The target is a WYL domain-containing protein, and the binder is an antibody Fv made of a heavy-chain and a light-chain variable domain. Residues are numbered sequentially along each chain.

Target sequence: MKVYMQPIESIVWFTKEGIPHPIRFRIQAEDQTYRVIKVSRIITRQEEKVAGNRMLIFRCQSEINGLLRVFELKYEINTCKWYLYKI

Starting design: VH: EVQLQQSGAELVRPGSSVKISCKGSGYTFTILYMNWVKQRPGQGLEWIGQIFPEDGKTNYNGKFKGKATLTADKSSSTAYMQLSSLTSEDSAVYFCASNDEDNLENFAFWGQGTSVTVSS VL: DIVLTQSPASLTVSLGQRATISCRASESLRESDINFLHWYQQKPGQPPKLLIYRASNLHSGIPARFSGSGSRTDFTLTINPVEADDVATYYCQQGIKAPITFGGGTKLEIK

Here is the predicted structure of the unmutated complex.
Amino acid sequence: MKVYMQPIESIVWFTKEGIPHPIRFRIQAEDQTYRVIKVSRIITRQEEKVAGNRMLIFRCQSEINGLLRVFELKYEINTCKWYLYKI
Amino acid sequence: EVQLQQSGAELVRPGSSVKISCKGSGYTFTILYMNWVKQRPGQGLEWIGQIFPEDGKTNYNGKFKGKATLTADKSSSTAYMQLSSLTSEDSAVYFCASNDEDNLENFAFWGQGTSVTVSS
Amino acid sequence: DIVLTQSPASLTVSLGQRATISCRASESLRESDINFLHWYQQKPGQPPKLLIYRASNLHSGIPARFSGSGSRTDFTLTINPVEADDVATYYCQQGIKAPITFGGGTKLEIK
């Protein structure tokens, strides 16, 4: 299985209870321009502990380049960093 | 083990419609996309479209808009494709394919194919 | 639509030799350092079978004699060594944008 762990810039809504909901993020195209990807649906969310780090994994759905895709974002709780994990 | 079981071969008349099915097992049917692919005899592969079974959301190759209609039944873990206004150009083997739940590859698993023959 | 051009259309190799199949895309298949190019094997009367995903990743259960390389627009499937079971047609497929498209296929024959 291949995982990506590419750092991403993201806009995330945190509820007043501190629960994150990724709203959109951007990825860099080959020509160094950015593409904004809106998170259309969060299908599942999981928490895991990897090498002592607490992570939240969001399986998401969006239309990307005209295709409906399932992908995963990962949130590293201790650092507040977001990653493109699987696509 | 992921399995996609398709319905049997169809022999149909021009101008009619046909509906073929693809039943998925061994994975969570509702959280992955189901894709459909056409292959004419001795020819390559053409993507028809995809469906997300949880909410029925679809996306079609423009070439097949109006020809193919994709639906899914969550309770039976079955996806369907209806082909309308059949012509000899629609004679082909039709495959369903799903993505891998672990690595999310869109065409990781394939059904055995359903042969549709349109004969006048 | 992204056009995928495979070459050669057919090839004949001796058992135990290396087979090399090329796929060229009309536009880049690379985004976020991921190449959305996949390889399939298809035998007569059977569905396609995924071999390599995202240019170079071996799918589960596929022998290590299959490998993929390349980036952006130029991709290669290598079978080394070729075995009798490898007689089939091979397709590349791009998954970067709609509509999803496939290459025209390369028929591999032994001897």

The structures and the effects below are all computed, not measured: each effect comes from comparing how a structure prediction model scored the interfaces.

## Step 1: E31D in the light chain

The light-chain substitution E31D was computed to be unfavorable, so the starting design remained the baseline. Glu31 sits in CDR-L1, where it formed a salt bridge with the target's Arg35, hydrogen-bonded to the target's Asn65 and packed against the target's Ile27. Asp31 kept only the salt bridge. Both residues carry a negative charge, but aspartate is shorter, which probably explains why it held on to one partner of three.

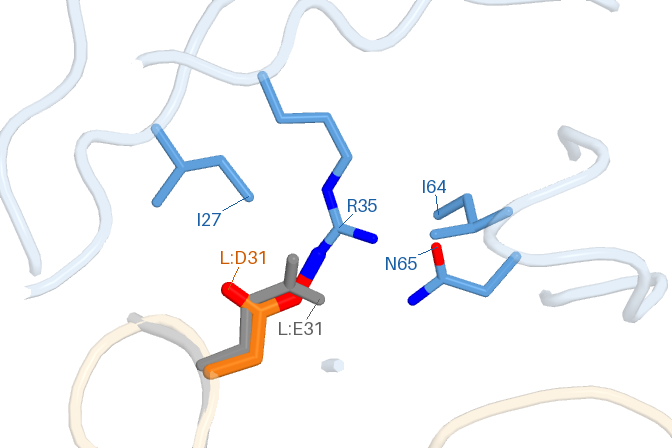
Close-up of light-chain E31D, with the old side chain in gray, the new one in orange and the target's Ile27, Arg35, Ile64 and Asn65 in blue. Only one of the repeated predictions is pictured each time, with dashes for its possible hydrogen bonds; a bond that most other predictions lack is treated as absent in the text.

## Step 2: Y33L in the heavy chain with D33N in the light chain

Together, heavy-chain Y33L and light-chain D33N were computed to be favorable, and the pair became the new baseline. In CDR-H1, Tyr33 had hydrogen-bonded to the target's Gln61 and packed on Gln61, Leu68, Arg69 and Val70. Leu33 gave up Gln61 but stayed against the other three. In CDR-L1, Asp33 had only grazed the target's Gln6, and Asn33 made no lasting contact. The gain can't be assigned to either substitution alone, though a compact aliphatic side chain may suit Leu68 and Val70 better than a bulky aromatic one.

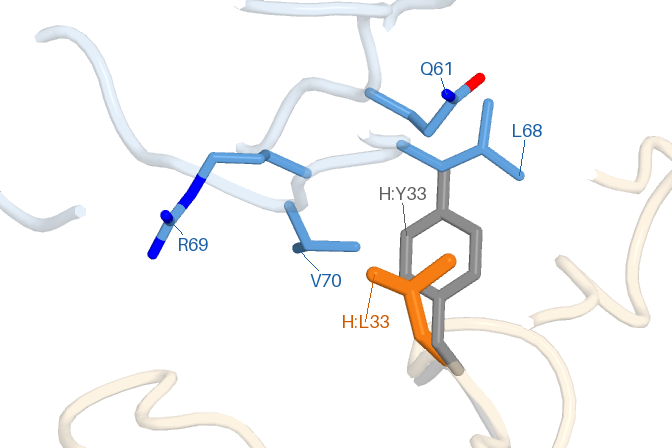
Close-up of heavy-chain Y33L, with the target's Gln61, Leu68, Arg69 and Val70.

## Step 3: I31T in the heavy chain

Heavy-chain I31T was predicted to be favorable and was carried forward as the baseline. Ile31, in CDR-H1, had packed on the target's Ile43 and Arg59; Thr31 kept Ile43 and let go of Arg59. Elsewhere in the heavy chain, Asn59 now packed on the target's Leu68, and Leu104 on its Glu72. Threonine is partly nonpolar and partly polar, which may suit a spot between an isoleucine and an arginine, but the contacts at this position shrank and don't clearly account for the gain.

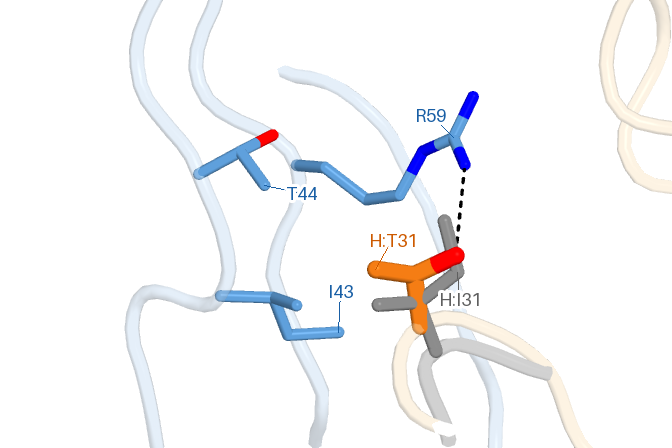
Close-up of heavy-chain I31T, with the target's Ile43, Thr44 and Arg59.

## Step 4: L33F in the heavy chain

At the CDR-H1 position changed in step 2, L33F was computed to be strongly unfavorable, and the baseline kept its leucine. Phe33 packed on the same target residues as Leu33 had: Leu68, Arg69 and Val70. The differences lay nearby. Thr31 lost its packing on the target's Ile43, and Phe52 and Glu54 of the heavy chain lost theirs on Arg41, while Asp102 gained a salt bridge with Lys86. The ring may simply be too large for a place that accepted leucine, though the contacts alone don't explain so big a drop.

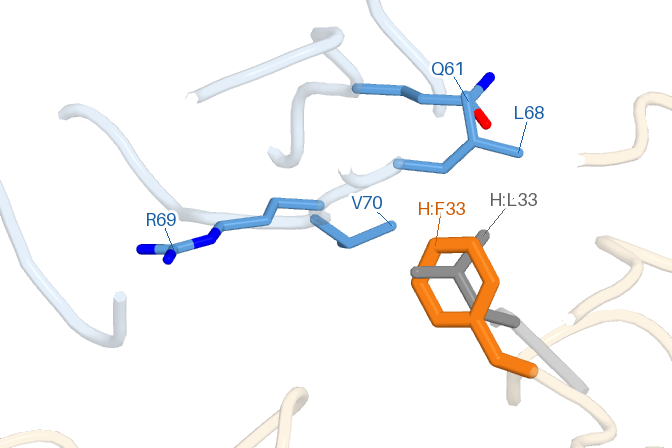
Close-up of heavy-chain L33F, with the target's Gln61, Leu68, Arg69 and Val70.

## Step 5: L33D and F52V in the heavy chain

The heavy-chain pair L33D and F52V was predicted to be highly unfavorable and was not kept. Asp33 hardly reached Leu68, Arg69 and Val70, the target residues that Leu33 had packed on. In CDR-H2, Phe52 had packed on the target's Arg41, Ile43 and Gln61; Val52 held Gln61, added Leu68 and lost the other two. The two effects can't be separated here, but a charged side chain facing Leu68 and Val70 is a likely part of the problem.

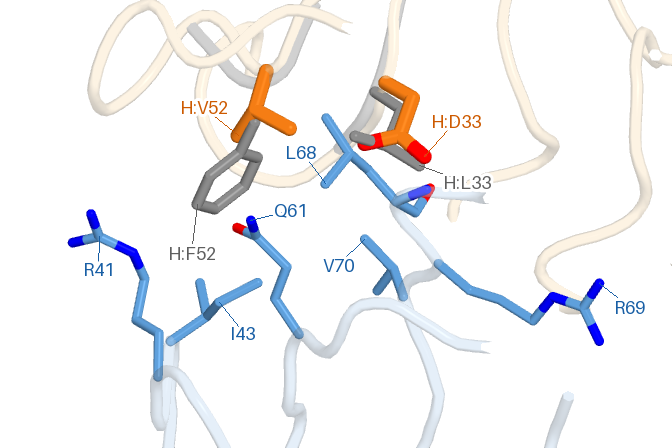
Close-up of heavy-chain L33D and F52V, with the target's Arg41, Ile43, Gln61, Leu68, Arg69 and Val70.

## Step 6: R30Y in the light chain

Light-chain R30Y was computed to be neither favorable nor unfavorable, and the baseline was left unchanged. Arg30, in CDR-L1, had formed a salt bridge with the target's Glu30 and packed against it. Tyr30 made only slight contact there. Two light-chain neighbors drew on the same glutamate instead: Ser28 through a hydrogen bond and Arg72 through packing. Their contacts may have made up for the lost charge pair.

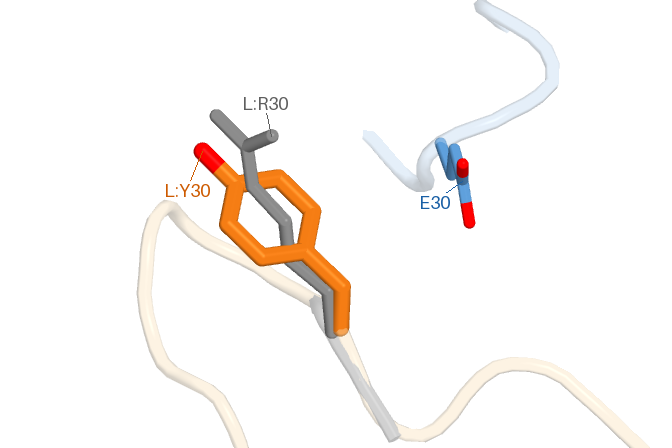
Close-up of light-chain R30Y, with the target's Glu30.

## Step 7: L33P in the heavy chain with E31D in the light chain

Heavy-chain L33P combined with light-chain E31D was computed to be very unfavorable, so neither was adopted. Pro33 had no lasting contact with the target, where Leu33 had packed on Leu68, Arg69 and Val70. As in step 1, Asp31 kept the salt bridge with the target's Arg35 but lost Ile27 and Asn65. Backbone hydrogen bonds from heavy-chain Asp102 to Lys86 and from light-chain Gly95 to Arg69 also vanished. E31D alone had brought a smaller loss on an earlier baseline, so the proline probably added to the damage, though this pair doesn't prove it.

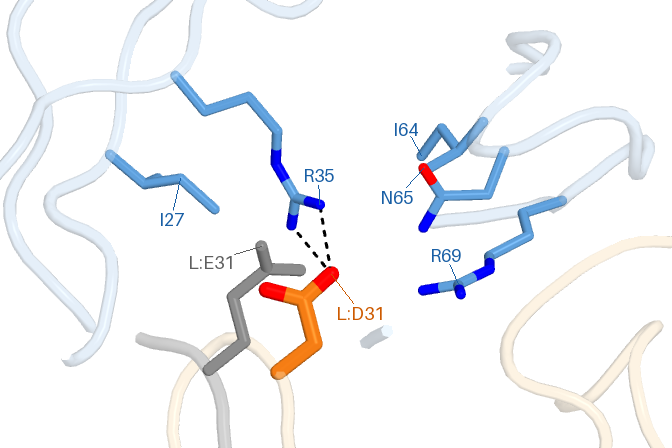
Close-up of light-chain E31D, with the target's Ile27, Arg35, Ile64, Asn65 and Arg69.

## Step 8: L104F in the heavy chain with R30A in the light chain

Heavy-chain L104F and light-chain R30A were, as a pair, predicted to be unfavorable, and the baseline stood. In CDR-H3, Leu104 had packed on the target's Val70, Phe71, Glu72 and Lys86; Phe104 kept all four and added Arg59 and Ile87. Ala30 lost the salt bridge with the target's Glu30, although light-chain Ser28 and Arg72 again made contacts there. Packing of light-chain Phe36 on the target's Arg69 also disappeared. These mixed changes don't show which substitution was responsible.

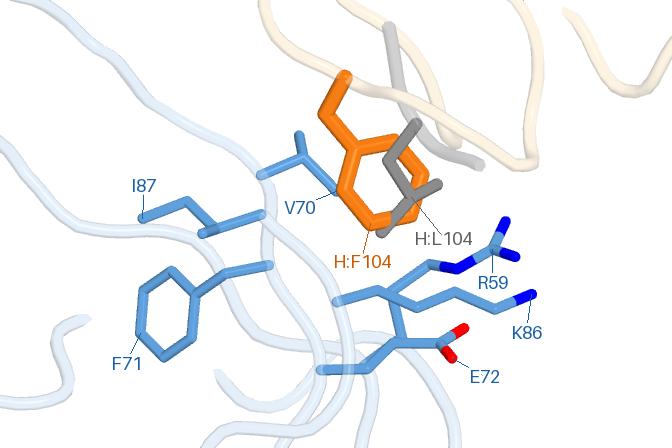
Close-up of heavy-chain L104F, with the target's Arg59, Val70, Phe71, Glu72, Lys86 and Ile87.

## Step 9: F52L in the heavy chain with S32F in the light chain

Heavy-chain F52L with light-chain S32F was computed to be favorable, and both entered the baseline. Leu52 packed only on the target's Gln61, giving up the Arg41 and Ile43 contacts of Phe52. In CDR-L1, Ser32 had offered just a backbone hydrogen bond to the target's Tyr4. Phe32 kept that bond and packed on Ile27, Arg35, Ile37, Ile64, Leu84 and Ile87. A large nonpolar side chain among so many nonpolar target residues is the likelier source of the gain, but the pair was not split.

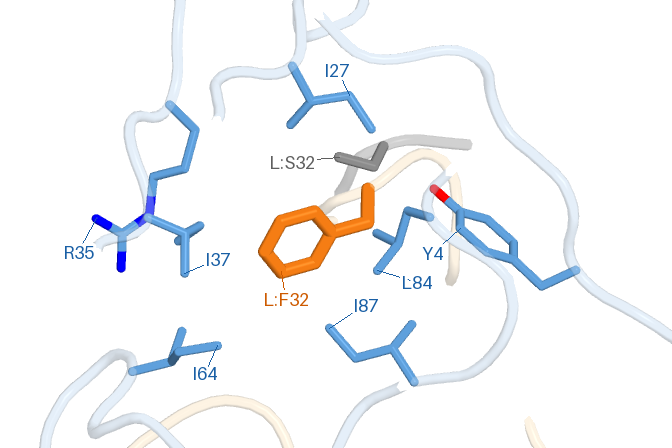
Close-up of light-chain S32F, with the target's Tyr4, Ile27, Arg35, Ile37, Ile64, Leu84 and Ile87.

## Step 10: L104P in the heavy chain

Heavy-chain L104P was predicted to be unfavorable, and Leu104 stayed in the baseline. Leu104 had packed on the target's Val70, Phe71 and Lys86, whereas Pro104 touched Met1 instead. In CDR-H1, Thr31 lost its packing on the target's Ile43 and its hydrogen bond to Arg59, and Leu33 lost Val70. The missing nonpolar contact with Val70 and Phe71 probably counted against the proline.

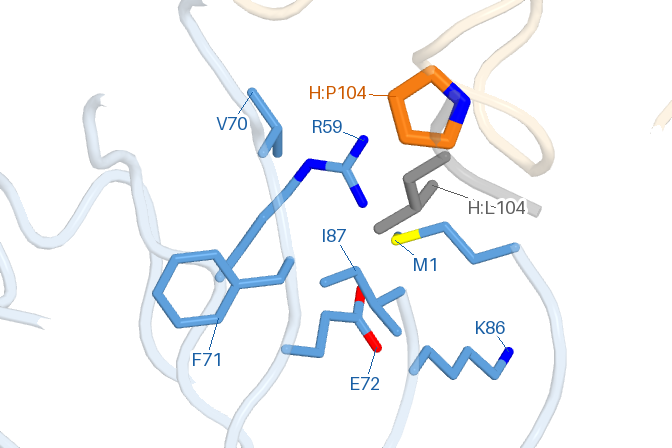
Close-up of heavy-chain L104P, with the target's Met1, Arg59, Val70, Phe71, Glu72, Lys86 and Ile87.

## Step 11: E54D in the heavy chain with R30N in the light chain

Heavy-chain E54D and light-chain R30N together were computed to be close to neutral, and the baseline did not move. In CDR-H2, Asp54 preserved everything Glu54 had done: a salt bridge with the target's Arg41 and packing on Ile43. Asn30 lost the salt bridge with the target's Glu30, and light-chain Asn33 lost a hydrogen bond to Gln6. Retaining the negative charge beside Arg41 may help explain why so little changed.

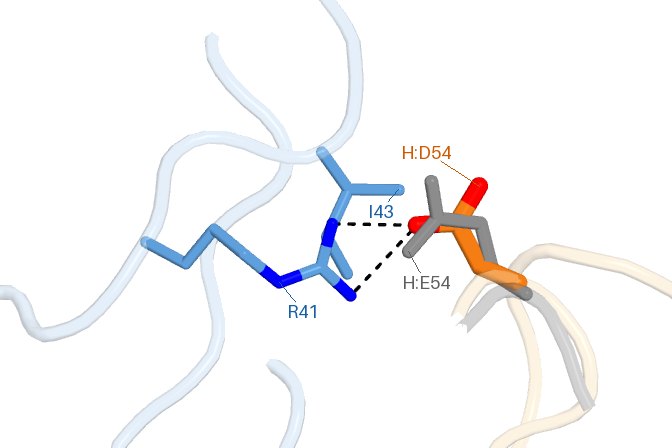
Close-up of heavy-chain E54D, with the target's Arg41 and Ile43.

## Step 12: L104F in the heavy chain

Tried by itself on the current baseline, heavy-chain L104F made almost no computed difference, favorable or unfavorable, and was not adopted. Phe104 kept the target's Val70, Phe71 and Lys86 and added Arg59, Glu72 and Ile87. Meanwhile, light-chain Phe32 lost its packing on Ile64 and Leu84, and light-chain Asn33 its hydrogen bond to Gln6. The larger ring's new contacts may have been offset by those losses.

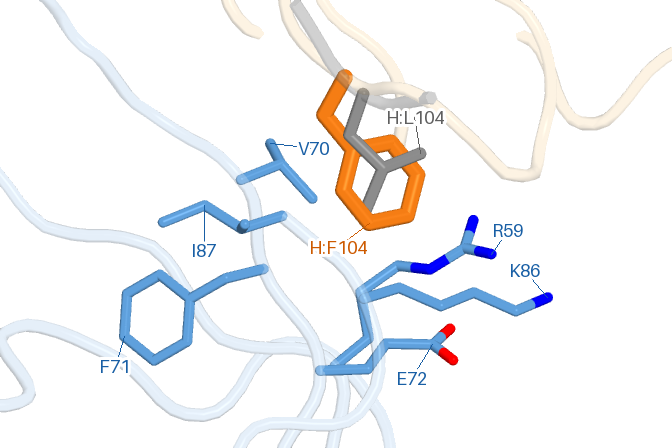
Close-up of heavy-chain L104F, with the target's Arg59, Val70, Phe71, Glu72, Lys86 and Ile87.

## Step 13: D100S in the heavy chain with I96Y in the light chain

Heavy-chain D100S with light-chain I96Y was predicted to be about neutral, leaving the baseline as it was. Position 100, in CDR-H3, had no lasting target contact with either residue. In CDR-L3, Ile96 had made a backbone hydrogen bond to the target's Asn65; Tyr96 kept it, added one to Arg69 and packed on Asn65. Why these extra contacts brought no predicted benefit is not evident.

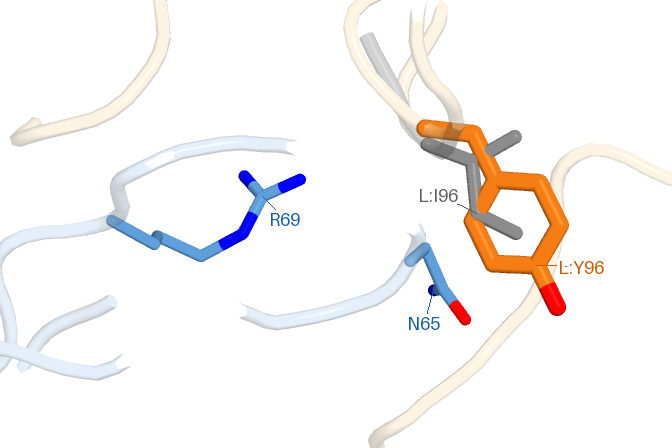
Close-up of light-chain I96Y, with the target's Asn65 and Arg69.

## Step 14: F32E and I96V in the light chain

The light-chain pair F32E and I96V was computed to be unfavorable and was dropped. Phe32 had packed on six target residues, among them Ile37, Leu84 and Ile87. Glu32 kept only Ile27 of those, added Gln6, and exchanged the backbone hydrogen bond to Tyr4 for a side-chain one to the backbone of Gln28. Val96 kept the backbone hydrogen bond to Asn65 and gained one to Arg69. Putting a charge in a largely nonpolar setting is the more probable cause, though the pair leaves some doubt.

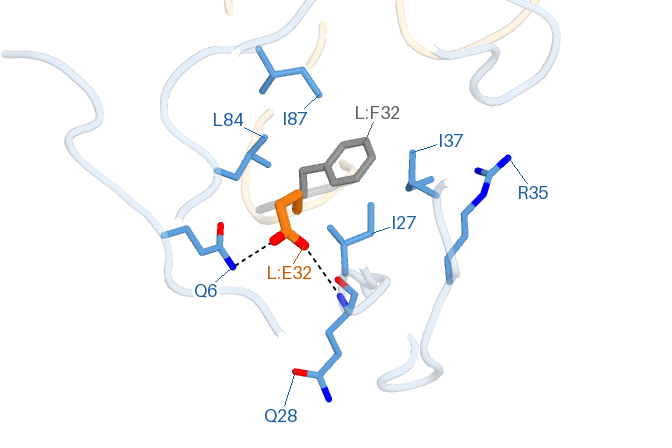
Close-up of light-chain F32E, with the target's Gln6, Ile27, Gln28, Arg35, Ile37, Leu84 and Ile87.

## Step 15: L32N in the heavy chain

Heavy-chain L32N was computed to be favorable and became the baseline. In CDR-H1, Leu32 had scarcely met the target's Arg59, while Asn32 hydrogen-bonded to it. Thr31 added a backbone hydrogen bond to the same arginine, and Leu104 gained both packing and a backbone hydrogen bond with Ile87. Against that, heavy-chain Glu101 lost its salt bridge with Arg59, and light-chain Phe32 its packing on Leu84. A polar side chain probably suits Arg59 better than leucine does.

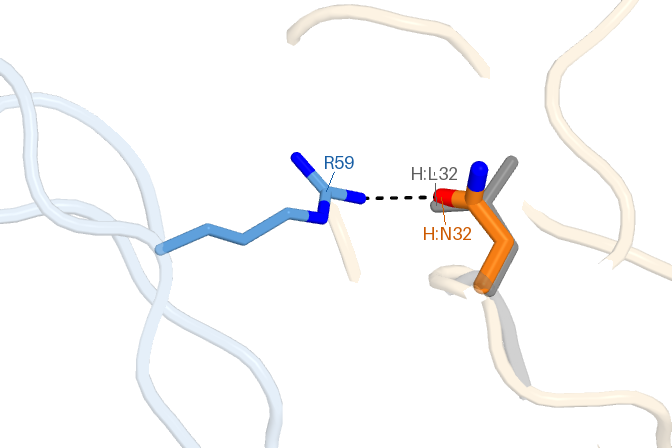
Close-up of heavy-chain L32N, with the target's Arg59.

## The overall best design

The design from step 15 was the best of the run, and it was computed to be far more favorable than the starting design. It carries I31T, L32N, Y33L and F52L in the heavy chain, and S32F and D33N in the light chain.

Final design: VH: EVQLQQSGAELVRPGSSVKISCKGSGYTFTTNLMNWVKQRPGQGLEWIGQILPEDGKTNYNGKFKGKATLTADKSSSTAYMQLSSLTSEDSAVYFCASNDEDNLENFAFWGQGTSVTVSS VL: DIVLTQSPASLTVSLGQRATISCRASESLREFNINFLHWYQQKPGQPPKLLIYRASNLHSGIPARFSGSGSRTDFTLTINPVEADDVATYYCQQGIKAPITFGGGTKLEIK

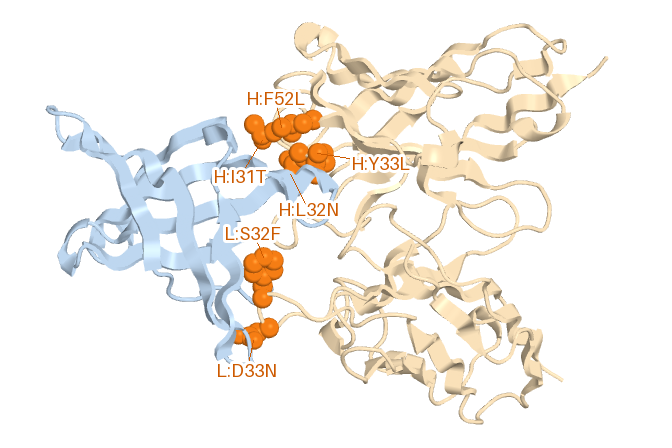
The whole final complex, with the target in pale blue, the binder in pale orange and the side chains that differ from the start as orange spheres.

## What this target wants from a binder

The predictions favor a compact aliphatic residue at heavy-chain position 33, against the target's Leu68 and Val70. Leucine did best there. Phenylalanine alone was strongly unfavorable, and aspartate and proline fared just as badly, though each came with a second substitution. Beside it, threonine at 31 and a polar asparagine at 32 suit the area around Ile43 and Arg59.

At light-chain position 32, a large nonpolar side chain appears to suit the target's Ile27, Ile37 and Ile87, and a charged one is best avoided; both lessons rest on paired substitutions. Next to it, position 31 favors glutamate over the shorter aspartate, because glutamate reaches Asn65 as well as Arg35.

Heavy-chain position 104 calls for a nonpolar side chain against Val70 and Phe71. Leucine served well, phenylalanine alone was no better, and proline was worse. Position 54 seems to need a negative charge for Arg41, from either glutamate or aspartate. Position 52 remains unsettled, since leucine and valine were only tried alongside other changes.

Light-chain position 30 looks more forgiving: losing its salt bridge with the target's Glu30 cost little when tyrosine replaced arginine. More broadly, added contacts did not reliably bring a predicted gain, so a substitution is best judged by how its size and polarity suit its surroundings, and by what its neighbors lose.